# Mutating a helical minibinder against a DUF86 protein

The target is a bacterial DUF86 domain-containing protein, and its sequence here may represent a single domain: MRRDEILLLDMLLAAREASEMTEQLTFATFGQNRMAQLAILKAVETVGEAASRVSAATRVANPEIPWTEIVGMRHRLVHEYFNVNLTRVWETVNEDIPRLISHLERLVPPESEV

The starting design is a 66-residue minibinder with two helices: DARAARRRRRAIRVLKFLGDLQISQLKIVDEDDELDEEEKAEMREQIQAQFREDVEAVLRALAEAQ

Computed backbone of the complex, before any changes:
Amino acid sequence: MRRDEILLLDMLLAAREASEMTEQLTFATFGQNRMAQLAILKAVETVGEAASRVSAATRVANPEIPWTEIVGMRHRLVHEYFNVNLTRVWETVNEDIPRLISHLERLVPPESEV
Amino acid sequence: DARAARRRRRAIRVLKFLGDLQISQLKIVDEDDELDEEEKAEMREQIQAQFREDVEAVLRALAEAQ
């Protein structure tokens, strides 16, 4: 399997984990549960980390994936010391992550992933 | 049980993430040419304080899962 295909799978698995964790939450319960916030932030960071390592050729071939925004999410977690915006994180996971999962599932077959 | 084991593994992964995040944030502060030493010291303290709060939240969640 190509290196980019492994990175795309990593993105998909982390994105699915983030989406799964939010299915049992509202924004209000997300805001009251620091462990849930941290677990979701970790999953989003993992998506961004893998995305940052995907080759330019693969990014150009898949323009429906918002590469700059995804990598920017990770950059903001690391570089904006105290301004992690939980509203932005919640919106990302409830709006952008499901769209990302759809795109990734078309690129990574659902069957064998060895 | 299997649910408790999964919650414990997730918490451990979050703790590692928090450690890595703190290291990265402190490095960014140290390397920021736009900050003076007083500003850097304040930001380091806030980063470290947030890290301690978050570690405590994870440890509390682990204790409740037992």

The site on the target is mostly helical. A hydrophobic patch of Met35, Leu38 and Ala39 is bordered by the charges of Glu17, Arg34, Lys42 and Glu45, and the surface continues past Val78 to a loop carrying Tyr81 and Phe82. All structures and binding outcomes described here are computed, not measured. Each variant is built on, and compared with, the working design, meaning the best one so far.

## L18S

L18S, in the binder's first helix, is expected to hurt. Leu18 rests against target Leu38, and with serine there is no reliable model of the complex. A small polar side chain probably cannot cover that hydrophobic surface.

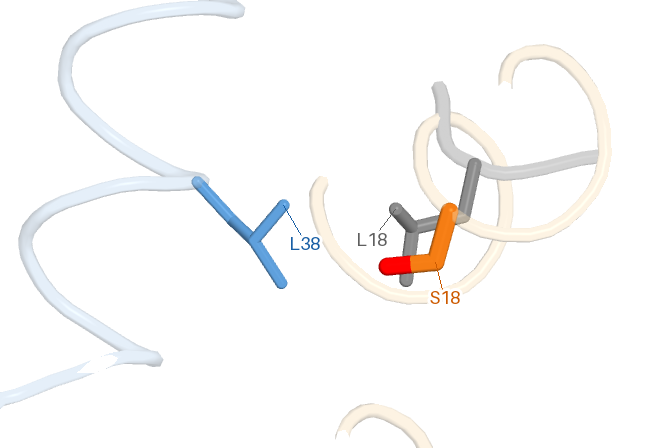
L18S beside target Leu38, with the old side chain in gray, the new one in orange and the target in blue. Throughout, dashed lines are the polar contacts of just the one model drawn; the text follows the consensus of the predictions, so the two can differ.

## V14A+L21K+V29A+D54L

V14A+L21K+V29A+D54L is expected to be a much weaker binder, and its placement is uncertain. Val14 normally covers the target's hydrophobic patch, Leu21 meets target Leu77 and Val78, and Asp54 forms a salt bridge with target Arg34; Val29 has no lasting contact. Lost packing, a charge against hydrophobic surface and a missing ion pair could each contribute.

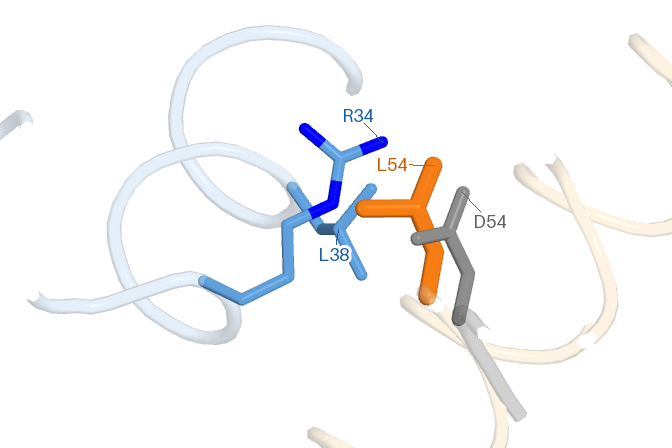
D54L with target Arg34 and Leu38, the variant superposed on the earlier design's pose.

## D32I

D32I, in the loop between the binder's helices, is predicted to be damaging. Asp32 makes no persistent contact with the target, yet the variant cannot be placed with confidence. The contacts do not explain this result.

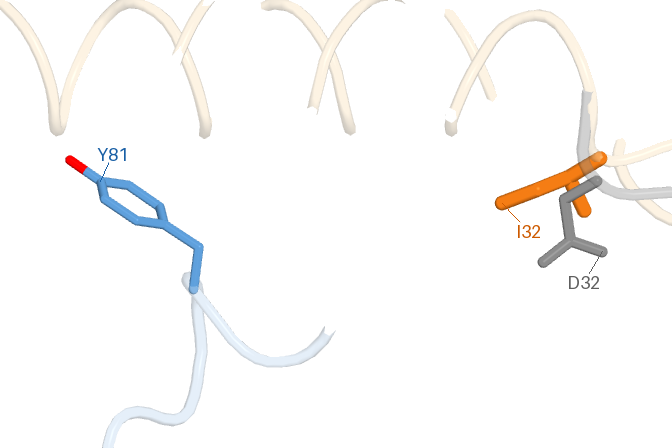
D32I shown with target Tyr81.

## M43R

With M43R, in the second helix, the modelled interface improves greatly. Met43 only grazes target Phe82 and the arginine finds no regular partner, so direct contacts do not account for the gain.

The model does differ elsewhere. The hydrogen bond from binder Gln25 moves from the backbone of target Leu77 to that of Val78, and target Tyr81 now lies against binder Leu21 and hydrogen-bonds to binder Asp54. The binder may be seated a little differently. M43R is carried forward into the working design.

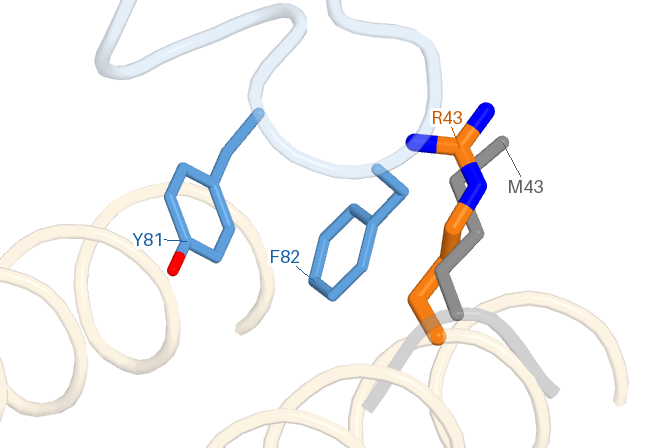
M43R shown with target Tyr81 and Phe82.

## F17Y

F17Y is expected to give a weaker binder. From the first helix, Phe17 lies across target Leu41, Lys42, Glu45 and Leu77. Tyrosine keeps the charged neighbours but loses the leucines, and binder Leu21 also parts from target Val78. The added hydroxyl may keep the ring from settling against the hydrophobic part of this surface.

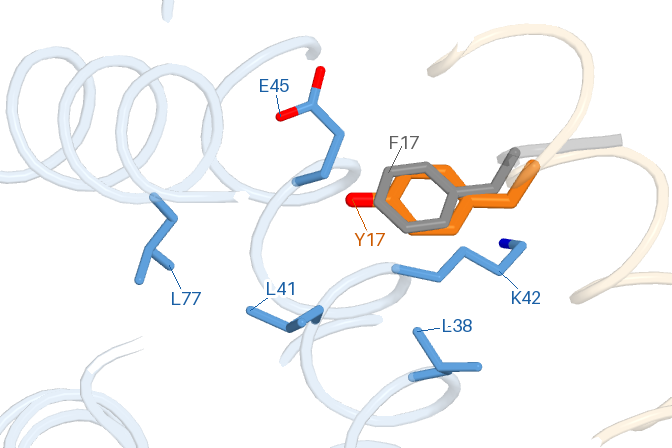
F17Y among target Leu38, Leu41, Lys42, Glu45 and Leu77.

## R13T+L21M+Q25H+V58N

R13T+L21M+Q25H+V58N is predicted to be severely damaging, leaving no dependable bound arrangement. Threonine cannot reproduce the salt bridge from Arg13 to target Glu17, and asparagine puts a polar amide where Val58 meets target Met35. Leu21 and Gln25, which both engage target Val78 and Tyr81, change shape at the same time, so no single mutation can be blamed.

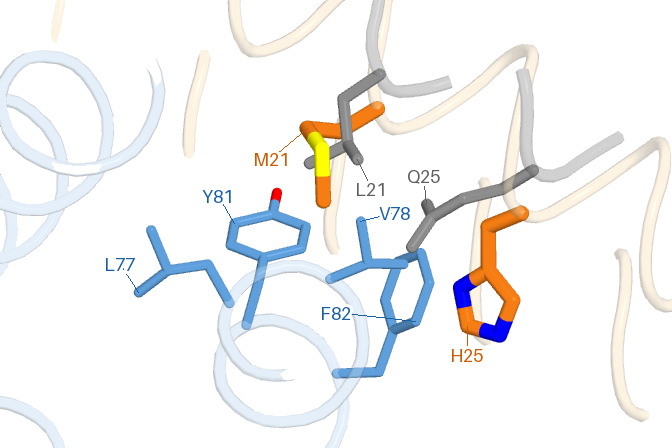
L21M and Q25H with target Leu77, Val78, Tyr81 and Phe82.

## V14I+L18Y+L21I+I47S

V14I+L18Y+L21I+I47S is expected to hurt badly, and no convincing complex emerges. Val14 and Leu18 both contact target Leu38, so enlarging them together may crowd it. Isoleucine alters the branching of the side chain facing target Val78 and Tyr81, while serine removes the hydrophobic bulk that Ile47 offers target Phe82. These effects cannot be separated here.

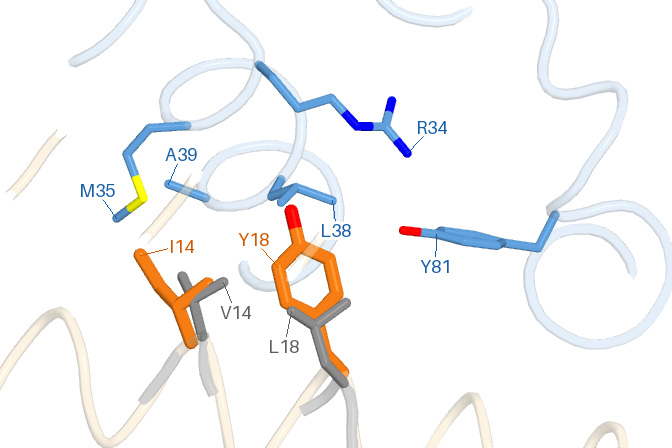
V14I and L18Y with target Arg34, Met35, Leu38, Ala39 and Tyr81, the variant superposed on the earlier design's pose.

## F17L+I28L+Q46N+Q50R

With F17L+I28L+Q46N+Q50R, the modelled interface deteriorates. Leu17 loses target Leu41 and Leu77, just as tyrosine does, which suggests that phenylalanine fits this spot particularly well. Leu28 gives up the contact of Ile28 with target His79, while position 46 still only brushes target Phe82. Arg50 keeps the packing of Gln50 against the target's aromatic loop but brings a positive charge near target Arg34. Both poorer packing and repulsion are plausible causes.

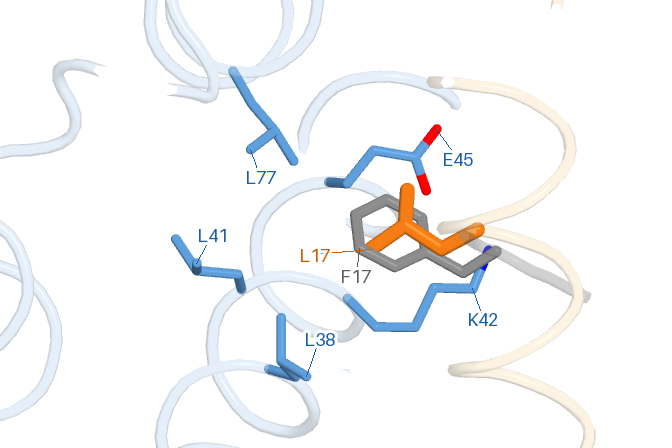
F17L among target Leu38, Leu41, Lys42, Glu45 and Leu77.

## A57R

A57R is expected to make a far weaker binder. Ala57, in the second helix, sits against target Arg34. Arginine maintains that contact but sets like charges side by side. Repulsion is the likely cost, especially as the same target arginine is the salt-bridge partner of binder Asp54.

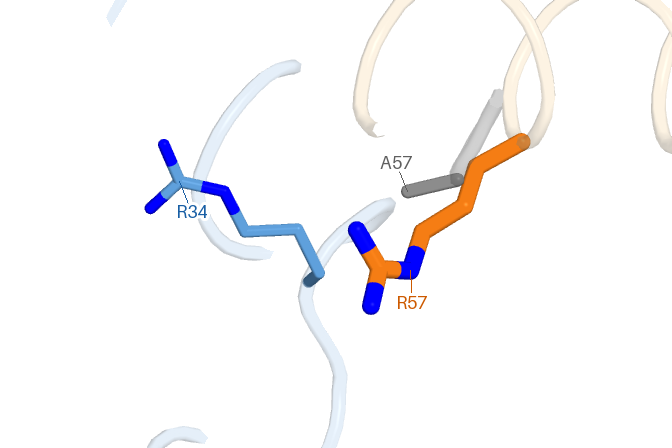
A57R beside target Arg34.

## Q25I+I28L+A57D+A61Y

The modelled interface deteriorates sharply with Q25I+I28L+A57D+A61Y. Ile25 still touches target Val78 and Tyr81, but its side chain cannot make glutamine's hydrogen bond. Leu28 leaves target His79 and only skims Arg74 and Val78. On the second helix, Asp57 and Tyr61 lose the contacts the alanines make with target Arg34 and Met35. Aspartate might look like a natural partner for that arginine, but no salt bridge appears in this combination.

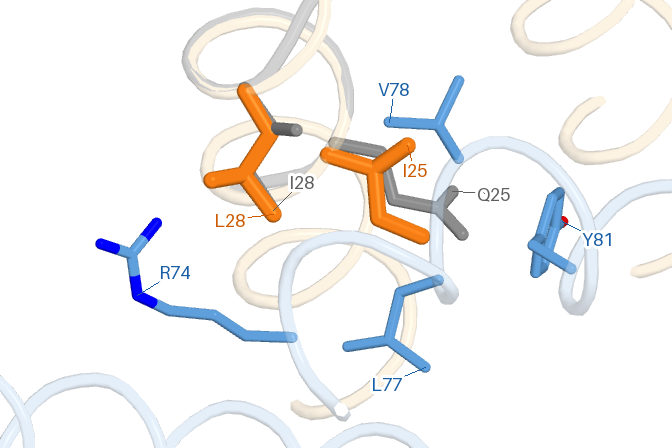
Q25I and I28L with target Arg74, Leu77, Val78 and Tyr81, the old binder superposed on the new pose.

## Q25F

Q25F is predicted to be highly damaging. Gln25 hydrogen-bonds to the backbone of target Val78 while lying against Tyr81 and Phe82; with phenylalanine, the binder has no well-defined position. Although the neighbours are aromatic, this spot seems to need a slender side chain with a polar tip.

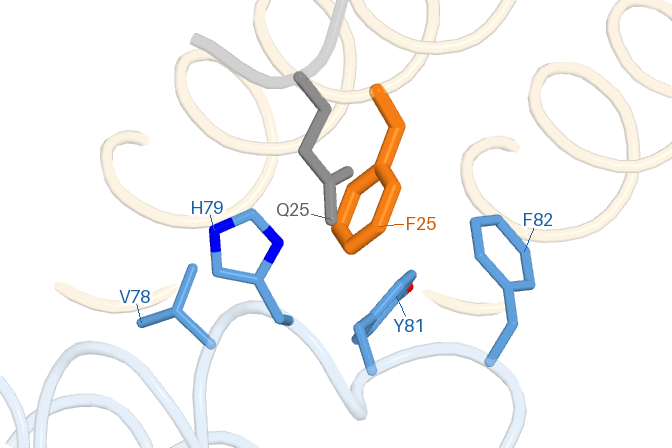
Q25F with target Val78, His79, Tyr81 and Phe82.

## R10I+F17Q+I28E+D54W

R10I+F17Q+I28E+D54W is expected to be a much weaker binder, with no trustworthy model of its complex. It removes the charges that pair Arg10 with target Glu17 and Asp54 with target Arg34. It also puts polar groups where Phe17 covers target Leu41 and Leu77 and where Ile28 meets target His79. The damage may well be spread along the interface.

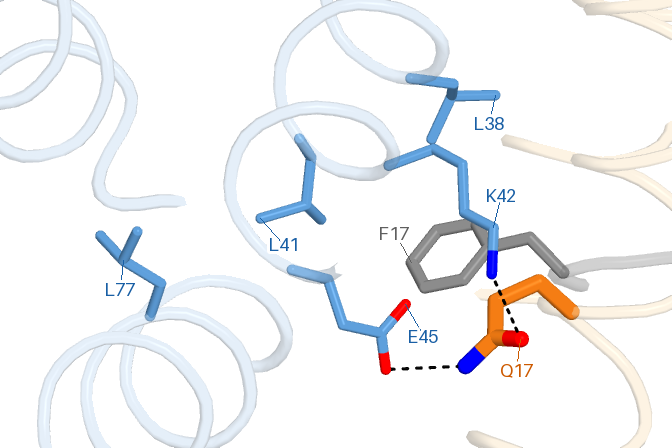
F17Q among target Leu38, Leu41, Lys42, Glu45 and Leu77.

## D54E

D54E is expected to hurt a great deal. Asp54 engages the target through a salt bridge to Arg34, packing against Leu38 and a hydrogen bond to Tyr81. Glutamate has the same charge, yet the binder can no longer be placed reliably. Its extra methylene probably carries the carboxylate beyond the spot where it can satisfy both polar partners.

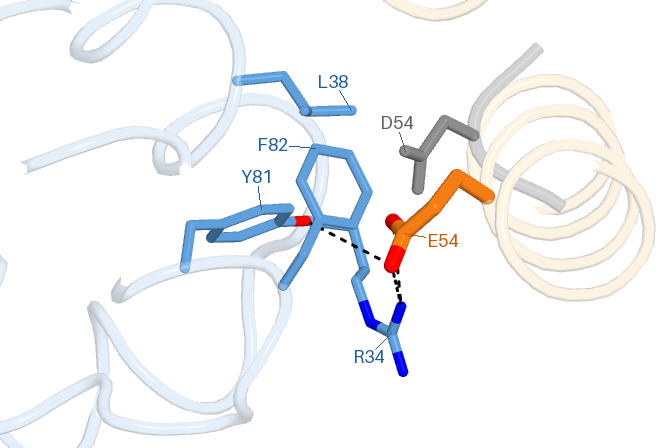
D54E with target Arg34, Leu38, Tyr81 and Phe82.

## L18N

With L18N, the modelled interface deteriorates markedly. Asparagine hardly reaches target Leu38, and the losses spread: binder Leu21 and Asp54 both let go of target Tyr81, and Gln25 loses its hydrogen bond to target Val78. Taken with L18S, this suggests that hydrophobic packing at position 18 helps hold the neighbouring contacts in register.

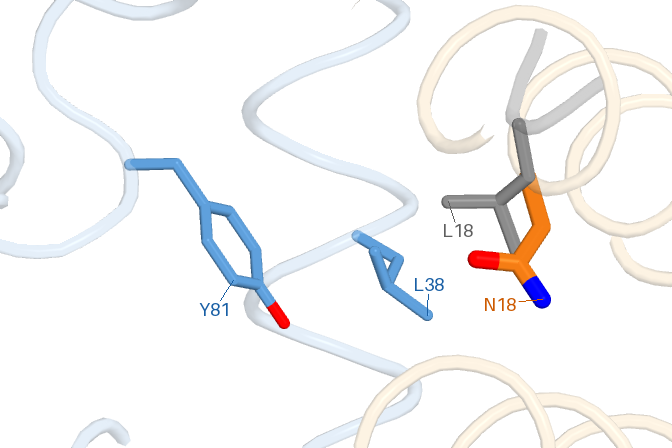
L18N with target Leu38 and Tyr81.

## I47V

I47V is predicted to be tolerated, with essentially no change. Valine rests on target Phe82 as isoleucine does, so the extra carbon appears dispensable. With nothing gained, the working design keeps Ile47.

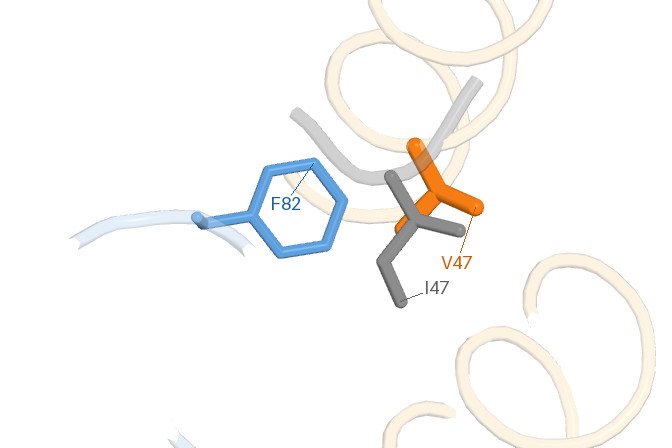
I47V beside target Phe82.

## L21M+E38D+D54Q+V58P

L21M+E38D+D54Q+V58P is predicted to be very damaging, and its binding mode is unresolved. Gln54 lacks the charge to pair with target Arg34, and Pro58 may distort the second helix where valine meets target Met35. Met21 puts a more flexible chain at the position facing target Val78 and Tyr81, while binder Glu38 has no stable contact to lose. The share of each mutation is unknown.

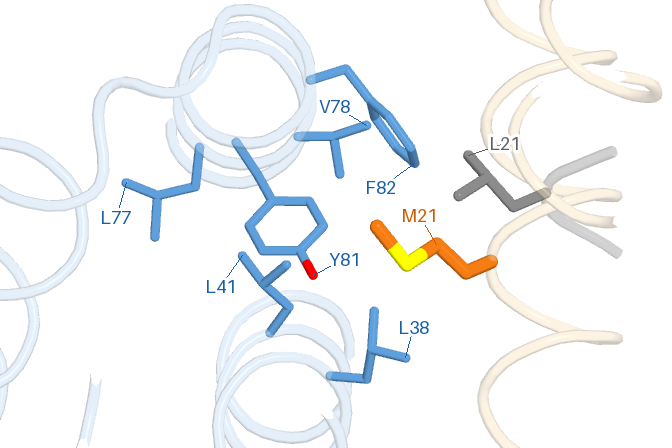
L21M with target Leu38, Leu41, Leu77, Val78, Tyr81 and Phe82.

## V14A

V14A on its own is expected to give a far weaker binder. Val14 spans target Met35, Leu38 and Ala39, of which alanine reaches only Leu38. Binder Arg13 gains packing against target Glu17 and Ala39, and Phe17 against target Leu38, but these contacts apparently cannot make up for leaving the patch underfilled.

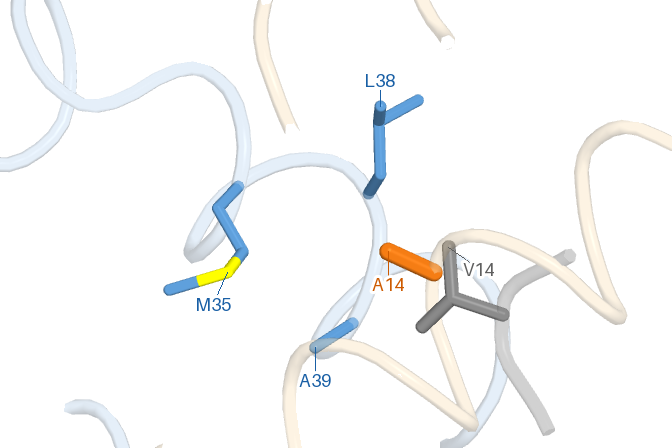
V14A with target Met35, Leu38 and Ala39.

## A11I+Q50G+A57V+L59E

A11I+Q50G+A57V+L59E is predicted to be advantageous. Ile11 packs against target Met35, which alanine only grazes, and Val57 reaches the same methionine while keeping contact with target Arg34. Gly50 gives up most of glutamine's contact with target Tyr81 and Phe82, but binder Phe51 now meets those rings, perhaps using the vacated space. Position 59 has no regular target contact before or after.

Elsewhere, binder Arg10 adds packing against target Glu17, and Ile28 loses target His79. Fuller coverage of the methionine is an attractive explanation, though no variant isolates it. All four mutations enter the working design.

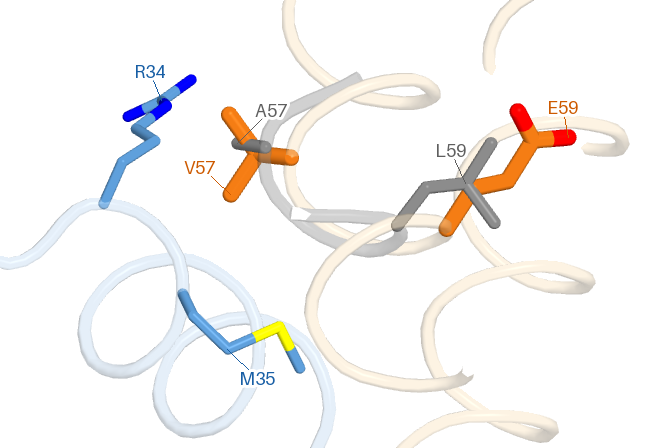
A57V and L59E shown with target Arg34 and Met35.

## A11I+M43R+Q50G+A57V+L59E and what the target wants

The best design of the run combines these five mutations: DARAARRRRRIIRVLKFLGDLQISQLKIVDEDDELDEEEKAERREQIQAGFREDVEVVERALAEAQ

It is expected to be a much stronger binder than the starting design, and its interface is modelled with confidence.

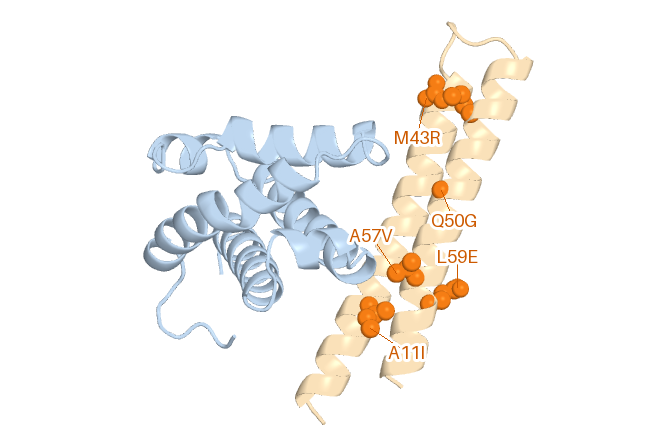
The whole final complex, with the target in pale blue, the binder in pale orange and the side chains that differ from the start as orange spheres.

The predictions favor closely fitted hydrophobic side chains along the binder's first helix: valine at 14 over target Met35, Leu38 and Ala39, phenylalanine at 17 against target Leu41, Lys42 and Glu45, and leucine at 18 on target Leu38. Leucine at 21 continues this strip to target Val78 and Tyr81, although it is changed only in combinations. In the best model, binder Ile11, Val57, Val58 and Ala61 gather around target Met35, while Phe51 and Ile47 meet the target's aromatic loop. Valine also serves at 47 in the background tested.

Among polar contacts, they favor glutamine at 25 for the backbone of target Val78, and specifically aspartate at 54 for target Arg34 and Tyr81. The best model also pairs binder Arg10 and Arg13 with target Glu17, and Arg6 with target Glu20. Arginine at 43 and aspartate at 32 are preferred to the alternatives tried, for reasons the contacts do not reveal.

The predictions argue against shrinking binder position 14, adding a hydroxyl at 17, making 18 polar, putting phenylalanine at 25, lengthening the acid at 54 or placing a positive charge at 57. On this surface, even a chemically conservative mutation can be costly in the models when it alters a side chain's reach.